# Fitting a nanobody to a SpoU-type methyltransferase domain

A surface that mixes leucines with charged and polar groups poses a chemical problem: a binder has to cover the greasy side chains while making up for the water it strips from their neighbours. The target here is a tRNA/rRNA methyltransferase SpoU type domain-containing protein from unclassified bacteria, and the binder is a 125-residue nanobody.

Target sequence: MKLSFVLVSPARAANVGAAARAIKTQGFSELIVVNSQAHREEEAAWVACGAEDILANIREVASLEELREEFELMVATTARERGSPRHYLSPAELGEQLSHQQEQVKRTAIVFGCEASGLSNADLSICDLLSYVPGGLRPFQRKVQREPTALYL

Starting nanobody: QVQLVETGGGLVQAGGSLRLSCAASGRTFSRLAIAWFRQAPGTEREFVALINVLGATNYADSVKGRFVISRDNDKNMAYLQMNSLKSEDTAIYYCGALKFGSGGYPVGADDIDYWGQGTQVTVSS

Backbone model:
């Protein structure tokens, strides 16, 4: 299974740089930016220190819909701490469930919204699952081979 | 749009088994979570079981250990194997589907995007 990380409308270059650094630290390399060019500002490179290759290879797309057919699974994330957990996966639960699907699900996108507003309802409707990812990037449980489930933003 | 059709309901003796099937139309079945609900006369629809897009399952406490939900994405089918049936299991059983919010947790009837027509299960003593 291959994980790709998707930032929808990131407003701050620093957040894109932090994302690149975090995913590289966890052994990932694919970062996609939707509807933004924030990654092109110098601050992204300053924050990404050591992950400049990921920044250089960022794939830009105009909308989340452009990725729909490319990924078997798209997981929307939220950083909100409130609300019922009944509809959300924890990072550990997501990692556990993904570990059972490694042959059927070849490509998974982990989708993050902007800090202020998160993902729009339209973007959420494109995704297949919701995951609660508070506060930052953390590794997946080892059942998903050190795949991170958290994003520093 | 997705259409759902339940089959396999009927009359069964207490302690017996029955398998319900939910046939889905549409090319997006693999992207939907599937849930079973039931409704006895004079009650609201009650959550029974859910299987999400990754195959993770959840069950109402009243059916745990007796019911097994499964799916076959190649055939656009979901199933509810009901074992050790009790008279309390008598109800109309509905297949439901939802697009997202399907983390493997129980859902309410208001979370369901598409409903089937229902199939009657009657457990006699």
């Amino acid at each position: 299974m291959k994980l790709s990380f998707v930032l929808v409308s990131p407003a701050r270059a620093a957040n894109v740089g932090a994302a690149a650094r975090a995913i590289k630290t966890q052994g990932f390399s694919e970062l996609i930016v939707v509807n933004s060019q924030a990654h092109r500002e110098e601050e992204a490179a300053w924050v990404a220190c050591g992950a400049e290759d990921i920044l250089a290879n960022i794939r830009e797309v105009a909308s989340l819909e452009e990725l729909r057919e490319e990924f078997e699974l798209m997981v929307a994330t939220t950083a909100r701490e409130r609300g019922s957990p009944r509809h959300y996966l924890s990072p550990a639960e997501l990692g556990e469930q993904l570990s059972h699907q490694q042959e059927q699900v070849k490509r998974t996108a982990i989708v993050f919204g902007c800090e202020a507003s998160g993902l729009s309802n339209a973007d959420l409707s494109i995704c297949d699952l919701l995951s609660y990812v508070p506060g930052g990037l953390r590794p997946f449980q080892r059942k998903v081979q050190r795949e991170p489930t958290a994003l520093y933003l | 749009q997705v259409q759902l059709v339940e089959t396999g309901g009927g009359l069964v003796q207490a302690g017996g088994s029955l398998r319900l099937s939910c046939a889905a139309s549409g090319r997006t079945f693999s992207r939907l979570a599937i849930a079973w609900f039931r409704q006895a006369p004079g009650t609201e629809r009650e959550f029974v079981a859910l299987i999400n897009v990754l195959g993770a399952t959840n069950y109402a406490d009243s059916v745990k250990g007796r019911f097994v939900i499964s799916r076959d994405n190649d055939k656009n089918m979901a199933y509810l194997q009901m074992n050790s049936l009790k008279s309390e299991d008598t109800a109309i059983y509905y297949c439901g589907a939802l697009k997202f919010g399907s983390g493997g947790y129980p859902v309410g009837a208001d979370d369901i995007d598409y409903w089937g027509q229902g199939t009657q299960v009657t457990v006699s003593s």

All structures and changes in binding described here are predicted, not measured. Each step mutates the baseline, the best design so far, and is compared with it. Numbering is sequential along each chain and follows no antibody scheme.

## Across the three binding loops

The first step is G103F in CDR3. The starting nanobody cannot be placed reliably on the target, so the contacts of Gly103, like those of its other residues, are unknown. Upon G103F, the complex is predicted to form less readily. The mutant has no dependable pose either, leaving the cause open.

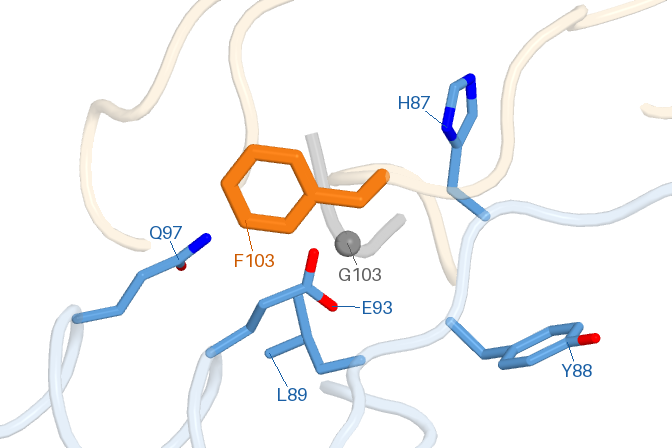
G103F near target His87, Tyr88 and Leu89, with the old binder laid onto the new pose (old side chain gray, new one orange, target residues blue). In every panel, a dashed line is a polar contact in that particular model; the text goes by what most predictions agree on, which may be fewer bonds.

N52Q lengthens a CDR2 amide side chain by one carbon. The predicted outcome is a loss of affinity. Placement remains uncertain, so no contact explains it.

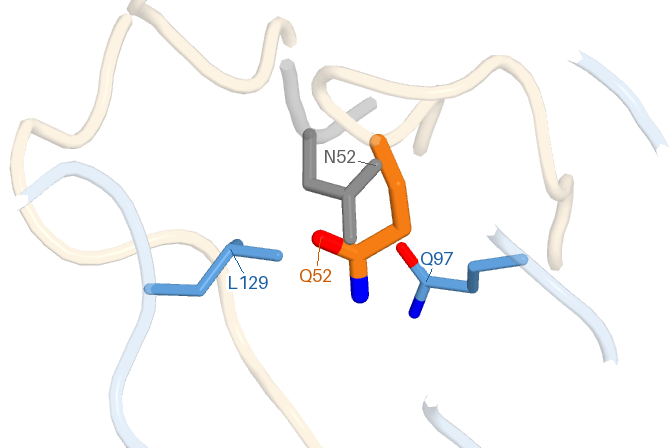
N52Q beside target Gln97 and Leu129.

R31P replaces a CDR1 arginine with proline. For modelled binding, the mutation is harmful. No clear pose emerges, though the lost charge or a constrained backbone could be responsible.

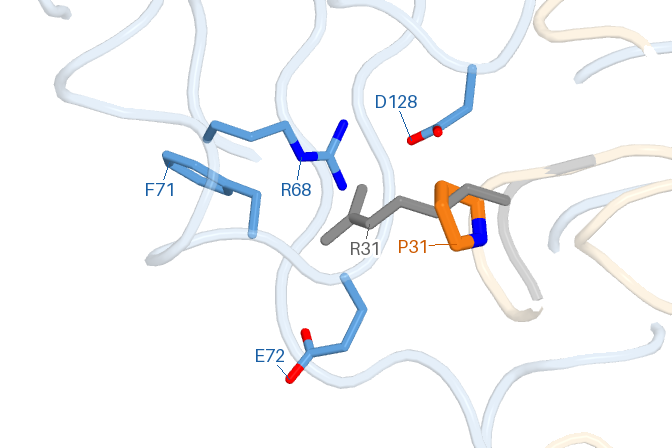
R31P with target Arg68, Phe71, Glu72 and Asp128.

V53F puts an aromatic ring in place of a small branched side chain in CDR2. It would seem to leave predicted affinity lower. The ring may be too bulky, but the pose is too doubtful to tell.

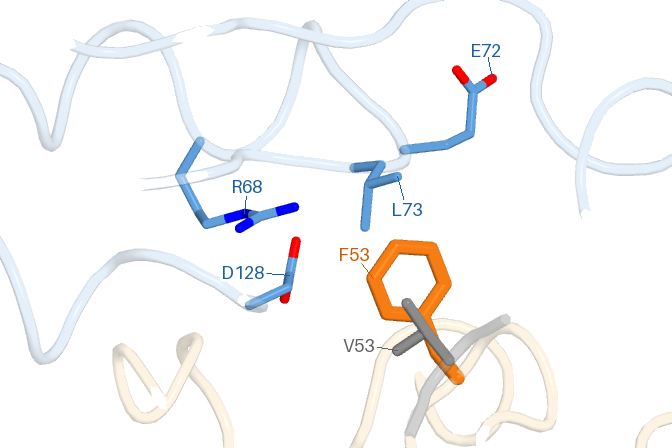
V53F near target Glu72, Leu73 and Asp128, with the old binder laid onto the new pose.

G101R swaps a CDR3 glycine for a long, positive residue. The complex is expected to form less readily. With the binder still unplaced, crowding is only a guess.

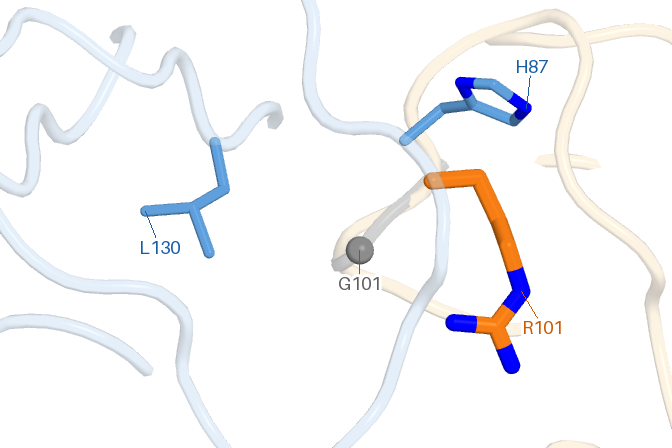
G101R beside target His87 and Leu130.

P106E exchanges a CDR3 proline for glutamate. The prediction is essentially no change in affinity, and Pro106 stays. Glu106 hydrogen-bonds to target Arg86 through its own backbone, so the added charge may contribute little.

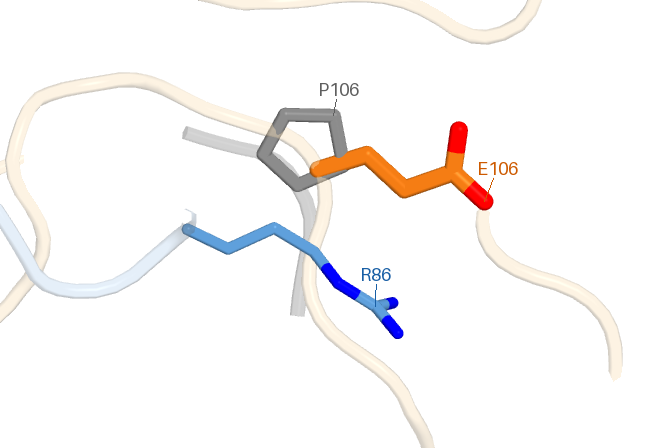
P106E with target Arg86.

F100W and G103Y together add aromatic bulk to CDR3. For predicted binding, the pair is detrimental. There is no trustworthy pose, and neither mutation can be blamed individually.

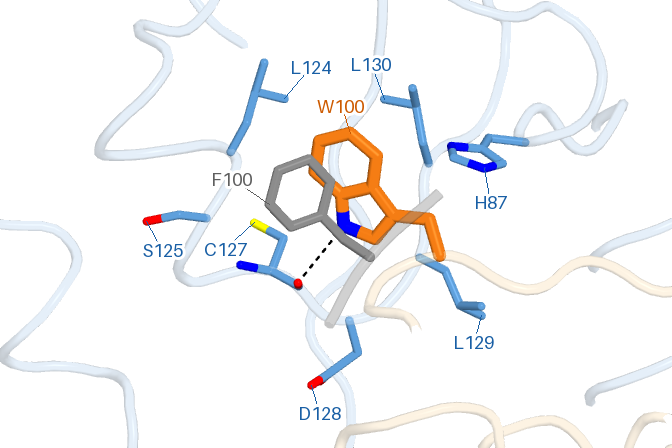
F100W among target His87, Leu124, Cys127 and Leu130.

F100Y adds a hydroxyl to the ring of binder Phe100. This appears to leave computed affinity about where it was. The contacts remain unresolved, and phenylalanine is retained.

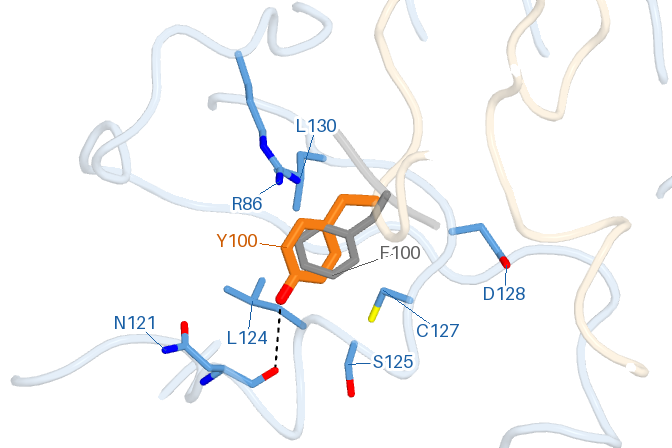
F100Y near target Asn121, Leu124, Ser125 and Cys127.

N52L trades the CDR2 amide for a hydrocarbon of similar size. The modelled complex forms less readily, again without a settled pose. Since glutamine also does worse, the position may need both the length and the polarity of asparagine. The baseline is still the starting sequence.

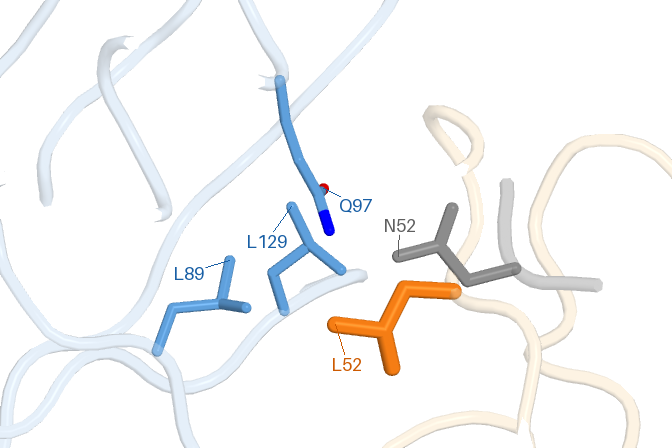
N52L with target Leu89, Gln97 and Leu129.

## CDR1, CDR3 and the surface around target Arg86

The next step combines S30R in CDR1 with Y105H in CDR3, where neither old residue has known contacts. The predicted outcome is a gain of affinity, and both enter the baseline. The binder now has a defined pose: Arg30 grazes target Glu72, while His105 rests against target Arg86 and hydrogen-bonds to target Glu93. A positive charge near one glutamate or a hydrogen bond to the other could help, but their effects cannot be separated.

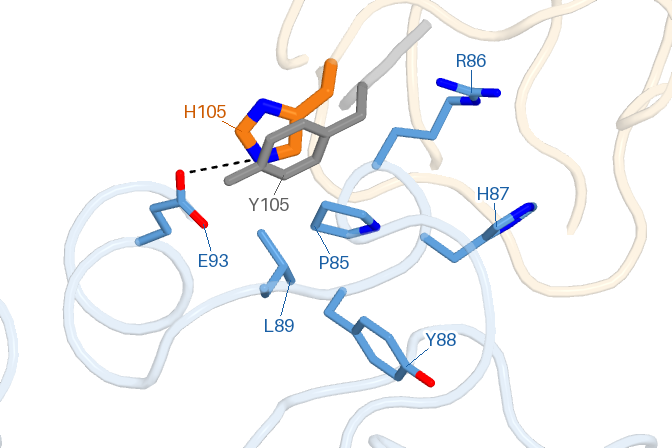
Y105H near target Pro85, Arg86 and Glu93.

G101A adds a methyl group to binder Gly101, which in this baseline shares a main-chain hydrogen bond with target Asp128. For predicted binding, the mutation is highly beneficial, and it is carried forward.

Ala101 loses that bond and only brushes target Arg86, His87 and Leu129, and binder Gly103 gives up a backbone hydrogen bond to target Gln97. The gains lie next door. Binder Lys99 now hydrogen-bonds to the backbone of target Cys127, while binder Phe100 packs against that cysteine and makes a backbone hydrogen bond to target His87. Alanine allows fewer backbone conformations than glycine, so it probably settles the loop in a shape that seats its neighbours. Arginine, tried on the earlier baseline, may have been too large to do the same.

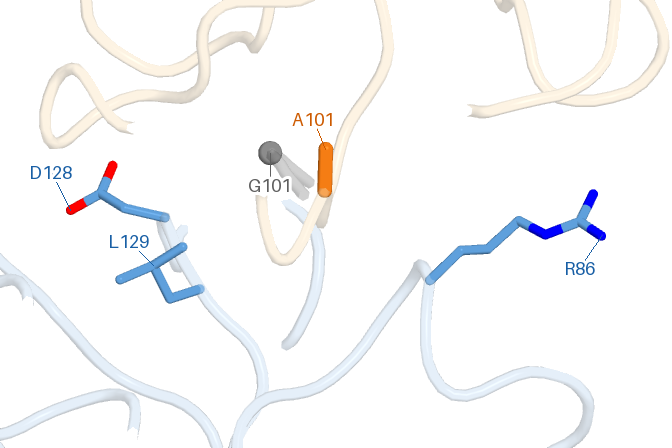
G101A with target Arg86, Asp128 and Leu129.

## The target's leucine patch and neighbouring backbone

L54I moves a branch point in CDR2, where Leu54 lies against target Leu73, Gln97, Leu98, Gln101 and Leu129 and makes a backbone hydrogen bond to Gln101. Predicted affinity would seem to stay where it was, and leucine remains. Ile54 keeps everything but the packing against Gln101, while binder Arg31 loses its packing and salt bridge with target Asp128. Either isomer apparently covers the leucines adequately.

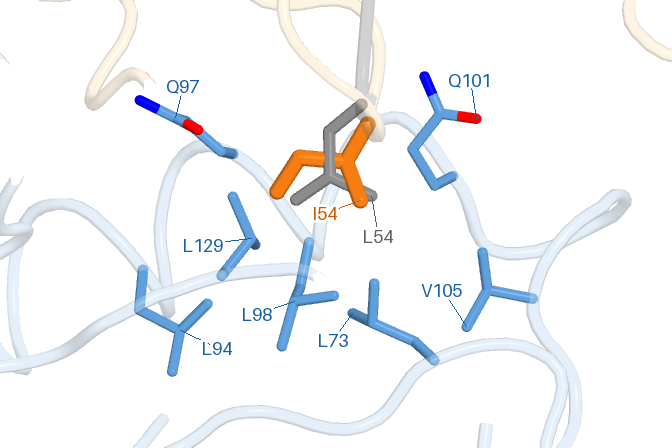
L54I among target Leu73, Gln97, Leu98, Gln101 and Leu129.

H105G removes the binder ring that now leans on target Pro85 and Arg86. The complex is predicted to form about as readily, and His105 stays. Gly105 hardly reaches Arg86, and the salt bridge from binder Arg31 to target Asp128 is again lost. Neither the ring nor that bridge seems essential in this baseline.

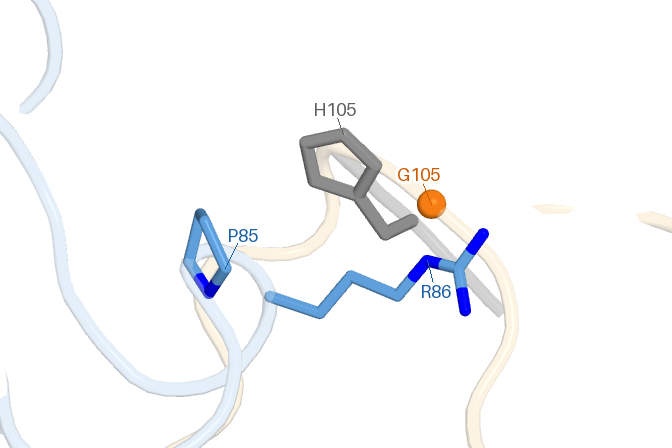
H105G beside target Pro85 and Arg86.

S102R enlarges a well-connected CDR3 residue. Ser102 hydrogen-bonds to the backbone of target Pro85 and Arg86, uses its own backbone to bond with target Arg86 and Gln97, and packs against target Arg86 and Leu89. The computed outcome is a loss of affinity, so serine is kept.

Arg102 retains the packing and the Gln97 bond, and adds a salt bridge to target Glu93, contact with target Tyr88 and a hydrogen bond to that tyrosine's backbone. However, the bonds to Pro85 and Arg86 disappear. Binder Phe100 and Asp111 also lose their hydrogen bonds to target His87, and binder His105 leaves Pro85. The short serine likely holds the loop close to the target, supporting a network worth more than the new charge pair.

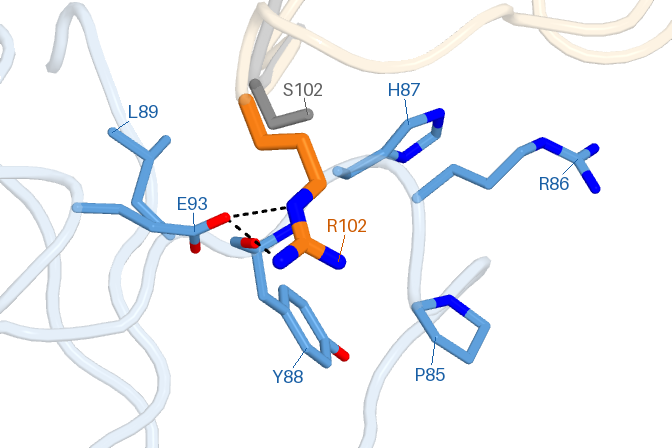
S102R with target Pro85, Arg86, Tyr88 and Glu93.

V53I adds a carbon to binder Val53, which sits against target Leu129. For modelled binding, the mutation is inconsequential, and it is not adopted. Ile53 touches target Asp128 as well as Leu129, but extra hydrocarbon beside a charged residue probably offers little.

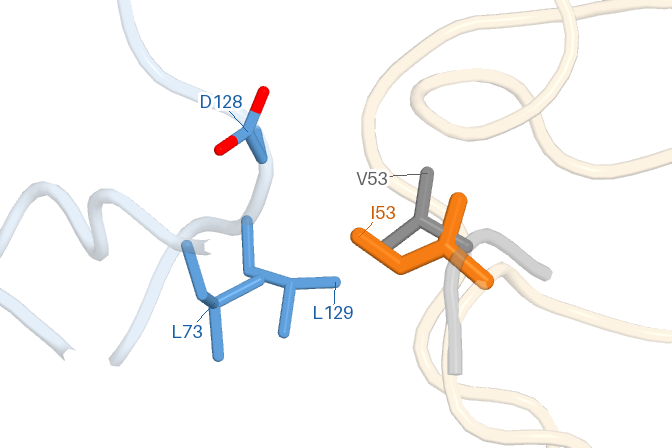
V53I near target Leu73, Asp128 and Leu129.

## The rim at target Gln101 and His87

G55N gives an amide side chain to CDR2 Gly55, which has no lasting contact with the target. It would seem to leave predicted affinity higher, and it joins the baseline. Asn55 packs against target Gln101, plausibly extending the interface with a group that suits a polar, partly hydrated edge.

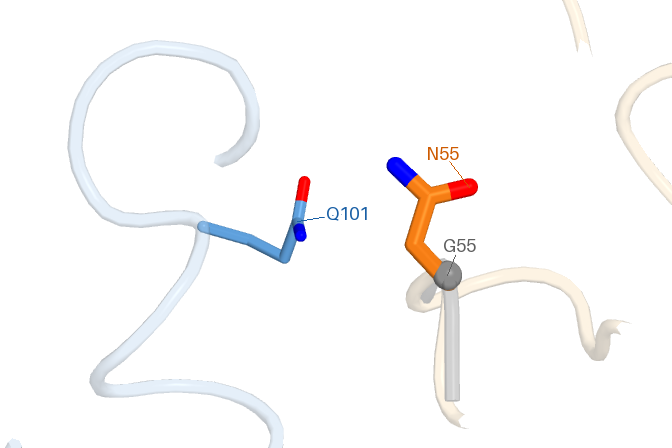
G55N beside target Gln101.

L98V shortens the binder's own Leu98, a CDR3 residue in light contact with target His87. The complex is expected to form as readily, and the baseline is unchanged. Val98 makes no persistent contact, and binder Arg30 loses a hydrogen bond to the backbone of target Glu72, suggesting that both interactions are minor.

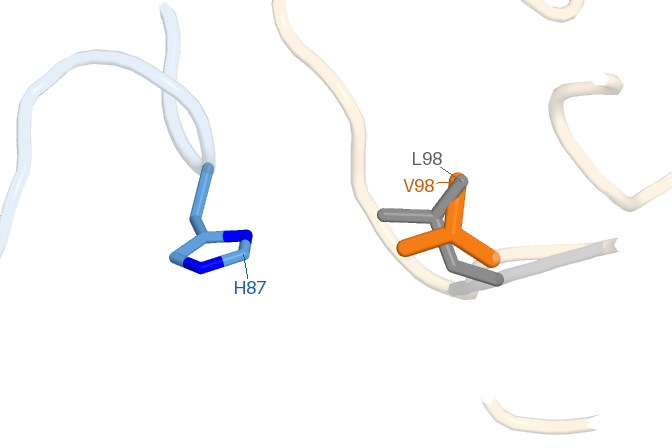
L98V with target His87.

## The whole interface

The best design carries S30R, G55N, G101A and Y105H. Its predicted binding is far better than that of the starting nanobody, although the interface is modelled with only moderate confidence.

Final nanobody: QVQLVETGGGLVQAGGSLRLSCAASGRTFRRLAIAWFRQAPGTEREFVALINVLNATNYADSVKGRFVISRDNDKNMAYLQMNSLKSEDTAIYYCGALKFASGGHPVGADDIDYWGQGTQVTVSS

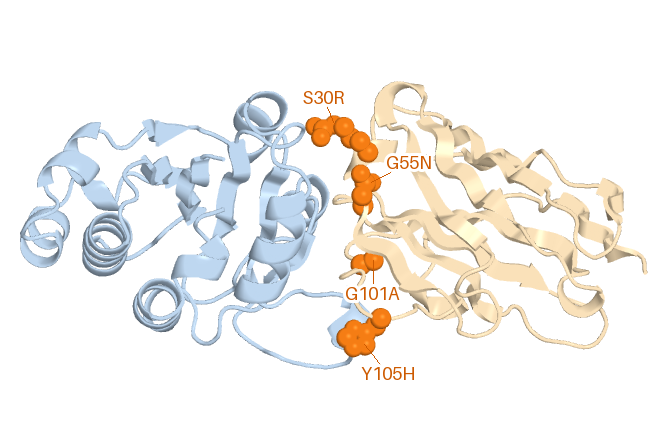
The final complex, with the target pale blue, the binder pale orange and side chains that differ from the start as orange spheres.

The predictions favor a CDR3 that lies close against the target's backbone. Binder Phe100 supplies a ring to cover target Leu124 and Cys127 through Leu130, position 101 prefers alanine, and the small hydroxyl of Ser102 bonds to target Pro85 and Arg86. Around them, binder Lys99 bonds to the backbone of target Ser125 and Cys127, and the acidic binder Asp111 pairs with target Arg86 and His87.

In CDR2, they favor aliphatic side chains at 53 and 54 over the target's leucines, flanked by asparagines at 52 and 55 that meet target Gln97 and Gln101. In CDR1, Arg30 and Arg31 reach target Glu72 and Asp128, though these contacts appear dispensable and Arg31 sits near the like charge of target Arg68.

The changes to avoid, by these predictions, are arginine at binder position 102 and, on the weaker evidence of designs without a reliable pose, arginine at 101, phenylalanine at 53 or 103, F100W together with G103Y, proline at 31, and glutamine or leucine at 52.